# Side-chain swaps in a minibinder against a *Pseudomonas* peptidase C39 domain-containing protein

The target was a peptidase C39 domain-containing protein from *Pseudomonas*, possibly represented here by a single domain. The binder was a 67-residue minibinder with two helices.

Target sequence: MGVSNVFLCAAKSAGAIKKEKFSQGKLIRAEQSSIIRQGICGGISMIFLGLYAKHGLRSLTDAKSYSWSALLEFGLKIQNGLAEVHVDGVGQTASQASAQALAINCTRLGPVVGLKFVKMYPVLTWPCQERISRIVMSEPGYYLIGIPGHYVTAVCSRSGSTVFFDCNAGAAEFSGVDGMIRMLAGYFNNKQVMDLYTGSTNNVHIMRFDAM

Starting binder: MTEIEKELVRLKKRLMELFAKMKELHNRGDLGPEYKSASSEFIEIQKIFNKLQIQEVRNTFRRNGFD

Here is the predicted structure of the unmutated complex.
């Protein structure tokens, strides 16, 4: 039973009005590329946010009209851009350097997908799903969220509807912020999910964008 | 591999060499002429790399019909 089924169960329990599966692992395996040995979760996440902002897409299901090789190629290029180092990082702690680099890279990459980077939030320590919920509920926007070894996204619309997307698992839409709170609490308290999301640091980075 | 992609690979290799050199010098407190020279070269190359990287991302966007 994969993480997508855990996602769907958590979304159902949180009262999702729309939910569906998505797996970057399935996309990567279908392409059988050596480039794919790393995930492209940041790149896919940025594509999702851009398509949502431009076309109102709730998931990459509408993006499936694009070829998987196209999603992979574009996702890889964005992923590489998110990972770039900058001179400012030499004299800083690894945590400070990572946050500063992400802010610069989000500023550069946002316009390519129709987004404008607005704000990097103070670095958090994983697990912190309750604090993530408070931040993504605080203002309408398109959120890129770096957790250990992975990226996820949230959208908070001006109408109060919310979307959560994990490119390893799926997308879920809620009519309000309470659904997002319950989703993040349920999904990121599941042992199978938490065992998947580990890394060399426990830093969490939250980046907010607006639609251009 | 496109010509922009080839250039990005070349520039990235130099950027990582310079970054490692500056980090080593910084870690031992040696922020003199060698550090400053490496920093200046890094900044110049990074400007070129960043411009080309965004151009390649935009080209990939168009090439795959995302606009």
């Amino acid at each position: 039973m994969g993480v997508s089924n855990v996602f769907l169960c958590a979304a159902k329990s949180a009262g999702a009005i729309k939910k569906e599966k998505f797996s970057q692992g399935k996309l990567i395996r279908a392409e059988q590329s050596s480039i794919i040995r790393q995930g492209i979760c940041g790149g896919i996440s940025m594509i999702f946010l851009g398509l949502y902002a431009k076309h109102g897409l709730r998931s990459l299901t509408d993006a499936k009209s694009y070829s998987w090789s196209a999603l992979l190629e574009f996702g890889l290029k964005i992923q590489n851009g998110l990972a770039e180092v900058h001179v400012d990082g030499v004299g800083q702690t690894a945590s400070q350097a990572s946050a500063q680099a992400l802010a610069i890279n989000c500023t550069r990459l946002g316009p390519v997908v129709g987004l404008k980077f607005v704000k990097m939030y103070p670095v958090l320590t994983w697990p912190c799903q309750e604090r993530i919920s408070r931040i993504v509920m605080s203002e309408p926007g398109y959120y890129l969220i770096g957790i250990p070894g992975h990226y996820v996204t949230a959208v908070c619309s001006r109408s109060g509807s919310t979307v959560f997307f994990d490119c390893n698992a799926g997308a879920a839409e809620f009519s309000g912020v309470d659904g997002m709170i319950r989703m993040l609490a349920g999904y990121f308290n599941n042992k199978q999910v938490m065992d998947l999301y580990t890394g060399s640091t426990n830093n969490v980075h939250i980046m907010r964008f607006d639609a251009m | 591999m496109t010509e922009i992609e080839k250039e990005l690979v070349r520039l990235k290799k130099r950027l990582m060499e310079l970054f490692a050199k500056m980090k080593e010098l910084h870690n031992r407190g040696d922020l003199g002429p060698e550090y400053k020279s490496a920093s200046s070269e890094f900044i110049e190359i990074q400007k070129i790399f960043n411009k080309l990287q965004i151009q390649e991302v935009r080209n990939t966007f168009r090439r795959n019909g995302f606009d």

The site was mostly helical. At one end, target residues Y66, A70, L71 and F74 formed a hydrophobic patch beside the charged E73 and K77. The middle presented E84, R108, L109 and V112, and the other end comprised the stretch from V85 to G91. The binder's second helix ran along this surface, with further contacts from its first helix and terminal loop.

All structures and changes in binding described here were computed, not measured. Each candidate carried one swap in the binder and was compared with the current lead, the best design up to that point.

## S39R

S39R was likely an improvement in predicted binding. On the second helix, serine had only grazed target V87, whereas arginine lay against it and formed a salt bridge with target D88. The added reach and complementary charge probably both helped. The swap was carried forward.

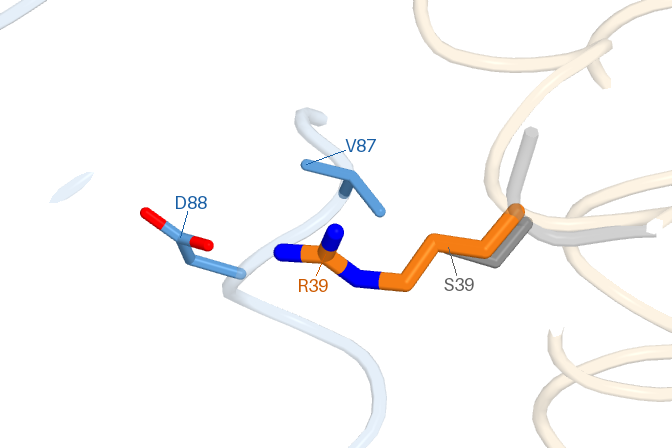
S39R beside target V87 and D88, with the old side chain in gray, the new one in orange and target residues in blue. These views use one predicted model apiece and draw its polar contacts as dashes; some don't hold up in repeat predictions, and the text doesn't count them.

## Q46L

As long as Q46L was included, the binder was expected to underperform the current lead. This second-helix glutamine had hydrogen-bonded to target H86 and the backbone of V85. Leucine still touched H86 but could form neither bond, which plausibly explained the loss. Glutamine was kept.

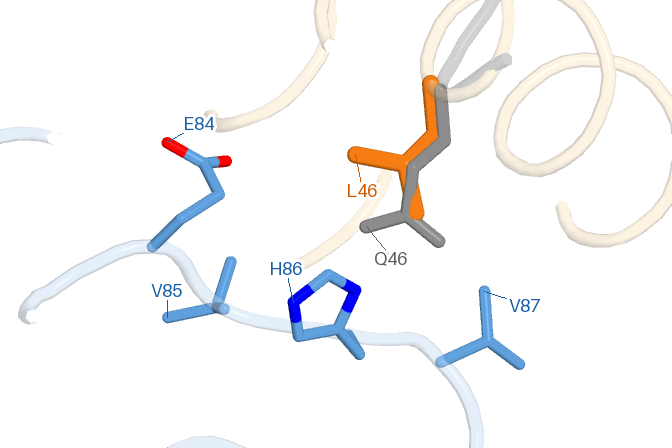
Q46L with target E84, V85, H86 and V87.

## Q46H

With Q46H, predicted affinity stayed about where it was. Histidine preserved the bond to the target's V85 backbone and the packing against H86, while exchanging the H86 hydrogen bond for one to E84. Taken with the leucine result, this suggested that hydrogen bonding mattered more than the particular residue. The lead was unchanged.

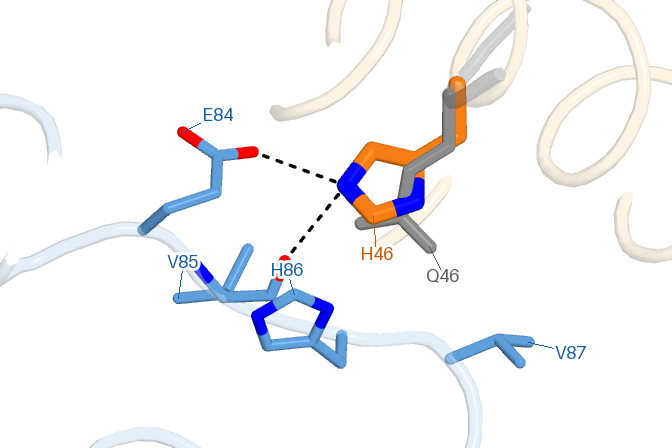
Q46H with target E84, V85, H86 and V87.

## T60R

Under T60R, modelled binding was far worse. Threonine, late in the second helix, had nestled against target E73, F74 and K77. The candidate could not be placed reliably on the target, so its contacts were unknown. A long cationic side chain may have been crowded here or repelled by K77. Threonine stayed.

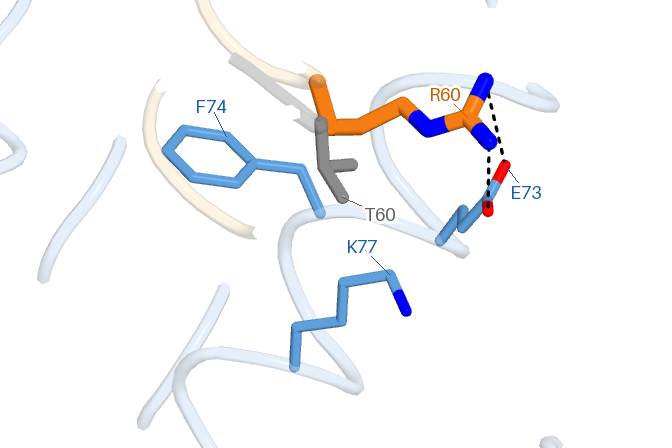
T60R with target E73, F74 and K77.

## F49Y

Given F49Y, predicted binding dropped. The second-helix ring still rested on target E84, and its new hydroxyl hydrogen-bonded to that residue, but binder I54 lost contact with target L109. Accommodating the bond may have cost packing further along the helix. The swap was discarded.

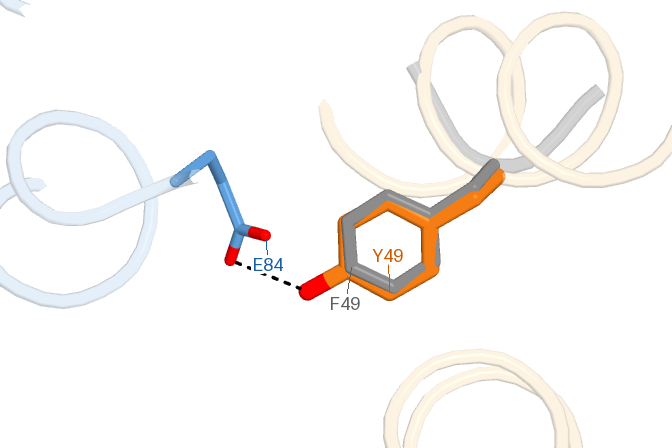
F49Y beside target E84.

## F19Y

The candidate carrying F19Y outperformed the current lead in the predictions and replaced it. On the first helix, tyrosine covered target V85 and V90 as phenylalanine had, while binder K23 gained contact with V90. A subtle improvement in how the helix sat was possible, although the ring's own contacts did not explain the gain.

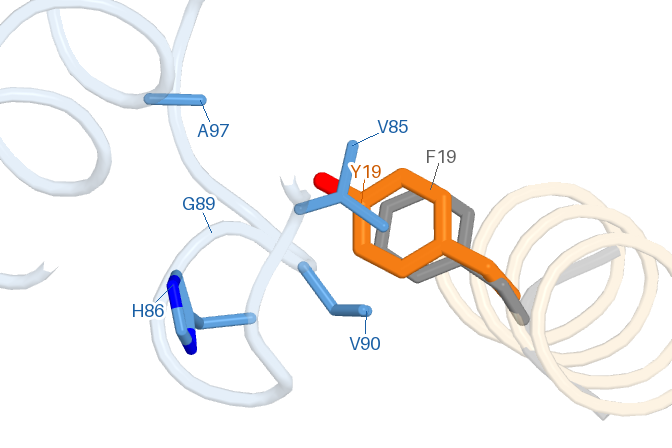
F19Y with target V85, V90 and nearby residues.

## I54Y

I54Y was likely a large setback for predicted binding. From the second helix, isoleucine had fitted against target R108, L109 and V112. Tyrosine retained only V112, and binder K23 lost its contact with target V90. The bulky, flat ring apparently suited this surface poorly, and isoleucine was retained.

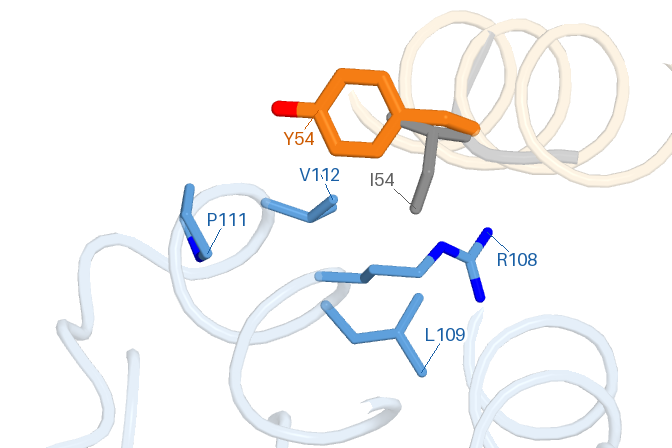
I54Y with target R108, L109, P111 and V112.

## E56D

Provided it carried E56D, the binder was predicted to outbind the current lead. Both acids at this second-helix position lay against target K77 and formed a salt bridge with it, so the contacts did not distinguish them. Aspartate, one methylene shorter, may have held the same pairing with less flexibility. This candidate became the lead.

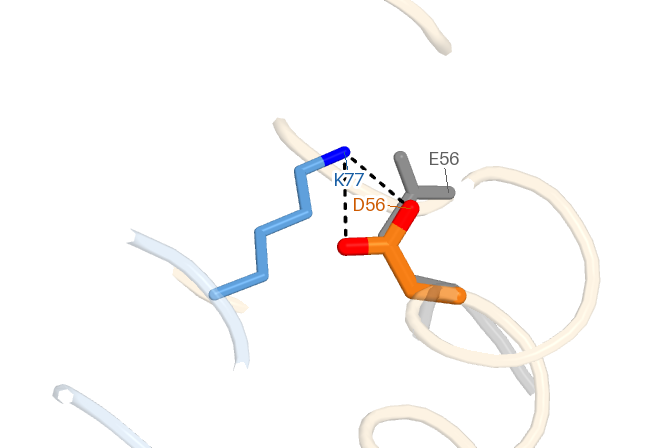
E56D beside target K77.

## I54E

With I54E, computed affinity was essentially unchanged. Glutamate gave up isoleucine's contacts with target L109 and V112 but stayed against R108 and formed a salt bridge with it. The charge pair seemed to offset the lost hydrophobic packing, a compensation that tyrosine could not offer. The swap was not adopted.

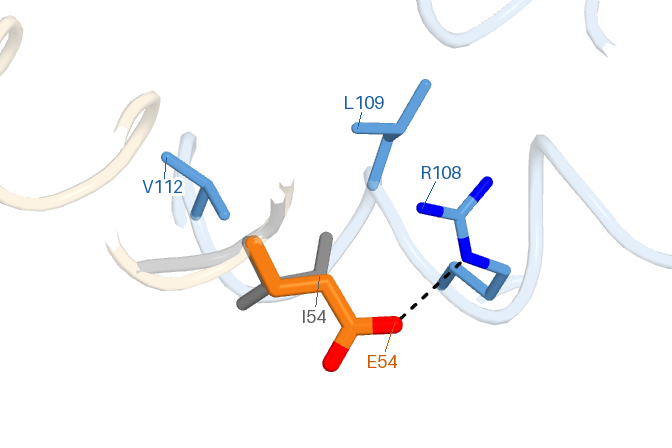
I54E with target R108, L109 and V112.

## R58I

Under R58I, predicted binding was largely unaffected. Both side chains touched target V112 from the second helix, which suggested that this contact relied on arginine's hydrocarbon portion more than its charge. The lead kept arginine.

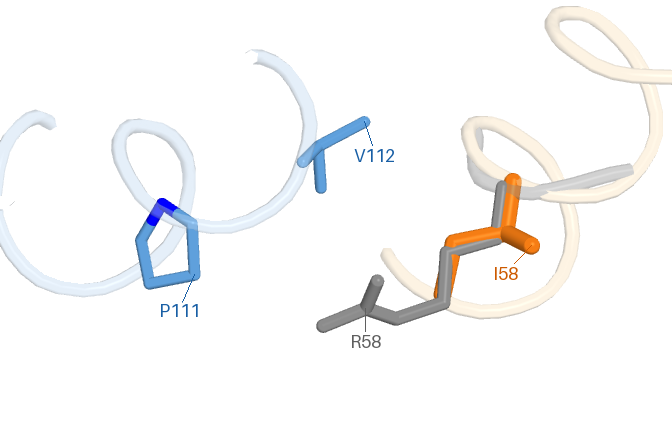
R58I with target P111 and V112.

## Q53L

Given Q53L, modelled binding fell sharply. Glutamine on the second helix had hydrogen-bonded to both E84 and R108 of the target while resting against E84. Leucine merely brushed target G81 and E84, and binder V57 lost contact with target K77. Removing a polar link between two charged residues was the probable cost, and the swap was rejected.

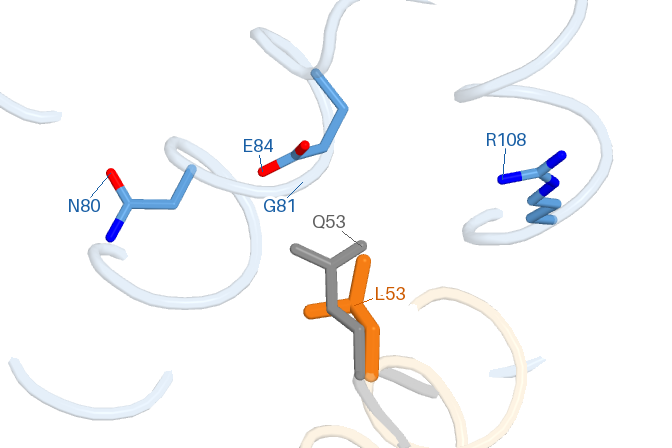
Q53L with target N80, G81, E84 and R108.

## Q53I

The Q53I candidate stood far below the current lead in predicted binding. Isoleucine likewise lost both hydrogen bonds and scarcely reached target G81 and E84. Binder V57 kept its contacts this time, pointing to the loss of glutamine's own interactions as the shared cause. Glutamine remained.

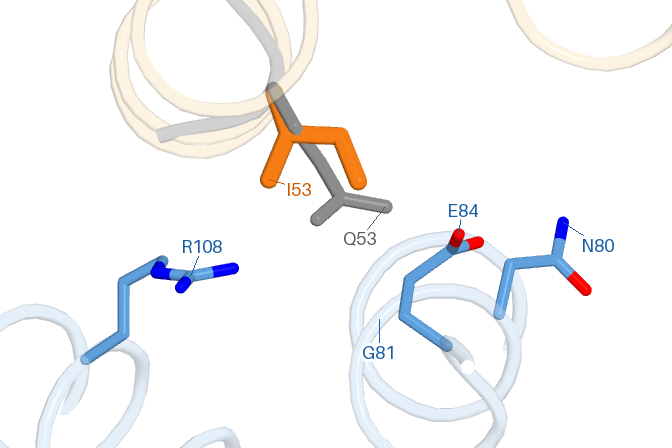
Q53I with target N80, G81, E84 and R108.

## F61A

F61A was likely a gain for computed binding and was carried forward. Near the end of the second helix, alanine still touched target F74, as phenylalanine had. The ring may have been more bulk than this spot comfortably accepted, but the contacts alone did not account for the result.

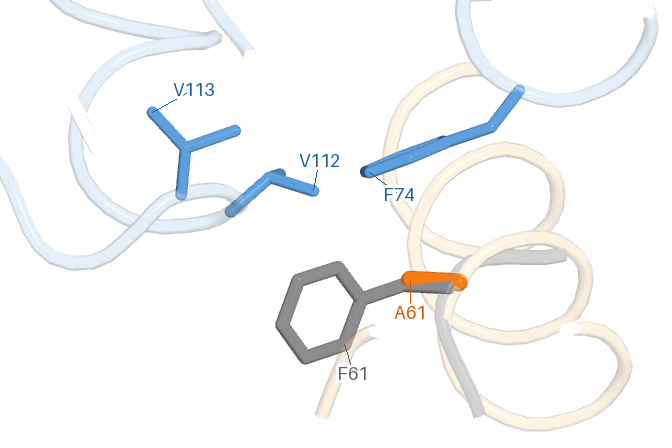
F61A with target F74, V112 and V113.

## M22V

As long as M22V was present, the binder was expected to track the current lead closely. Valine kept the first-helix methionine's contacts with target V87 and V90. Binder Y19 gained packing against V87, while binder K23 and Q46 lost theirs against target V90 and H86, respectively. These shifts may have roughly cancelled, and methionine was kept.

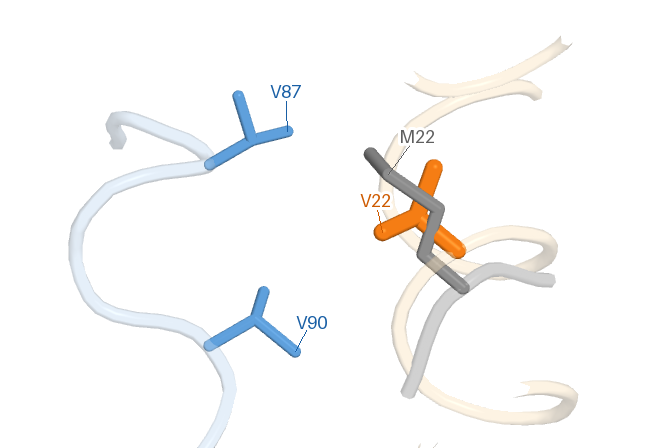
M22V with target V87 and V90.

## K12H

With K12H, predicted affinity held about steady. The first helix's salt bridge to target E84 became a hydrogen bond. Binder Q53 lost its own bond to E84, and binder Q46 its packing against target H86. E84 thus appeared to tolerate some rearrangement of its polar partners. The lead retained lysine.

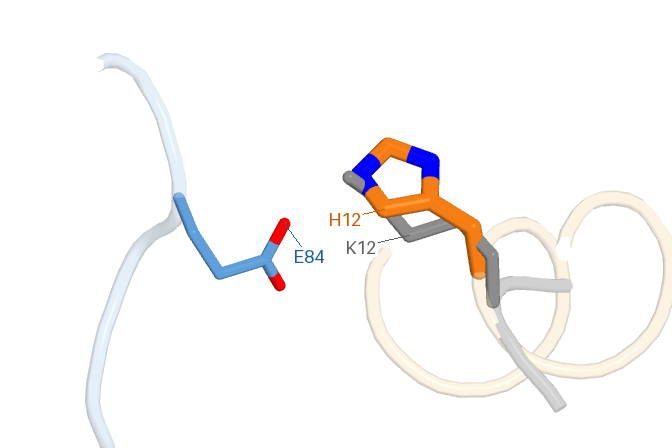
K12H beside target E84.

## F66K

Under F66K, computed binding was far worse. From the terminal loop, phenylalanine had settled among target I47, Y66, A70, L71 and F74, whereas lysine found no stable contact. The binder shifted, losing the hydrogen bond from its Q53 to target E84 and the packing of its R58 and T60 against target V112 and F74, respectively. The ring had probably served as a hydrophobic anchor, and it was kept.

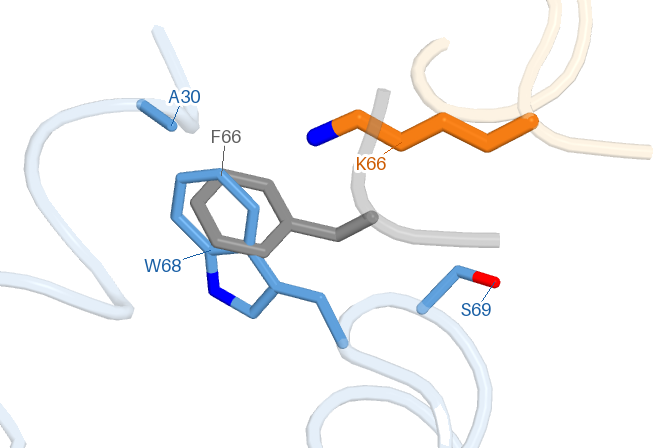
F66K in an overlay of the two binders, with target A30, W68 and S69.

## M22L

Given M22L, predicted binding stayed roughly level. Leucine maintained contact with target V90 but lost V87. Together with the valine result, this suggested that the position accepted aliphatic side chains of several shapes. The lead was unchanged.

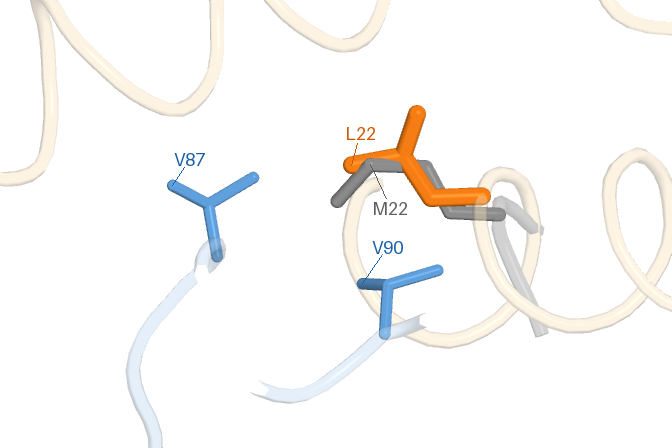
M22L with target V87 and V90.

## F19Y/S39R/E56D/F61A

The best design overall carried F19Y/S39R/E56D/F61A. It was predicted to bind far better than the starting binder, and its interface was modelled with confidence.

Final binder: MTEIEKELVRLKKRLMELYAKMKELHNRGDLGPEYKSARSEFIEIQKIFNKLQIQDVRNTARRNGFD

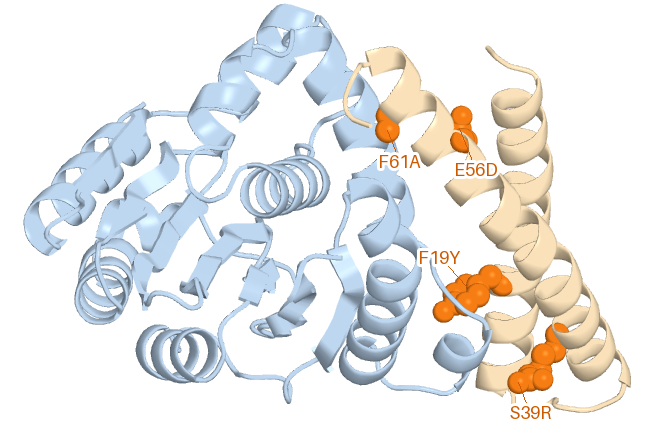
The final complex, with the target in pale blue, the binder in pale orange and the F19Y/S39R/E56D/F61A side chains as orange spheres.

The predictions favored an interface built on binder F66 in the target's hydrophobic patch, Q53 between target E84 and R108, and a compact T60 against target E73, F74 and K77. Position 46 did best with a hydrogen-bonding partner for the target's V85 backbone, either glutamine or histidine. Position 54 accepted isoleucine for packing or glutamate for pairing with target R108. Around these, the predictions preferred arginine at 39 opposite target D88, aspartate at 56 opposite target K77, tyrosine at 19 and a small alanine at 61. Positions 12, 22 and 58 tolerated the alternatives tried.

The predictions disfavored aliphatic replacements at 46 and 53, tyrosine at 49 and 54, arginine at 60 and lysine at 66. On this evidence, the target was best served by a binder that kept its aromatic anchor and central hydrogen bonds, met the target's charges with opposite ones, and avoided excess bulk at positions 54, 60 and 61.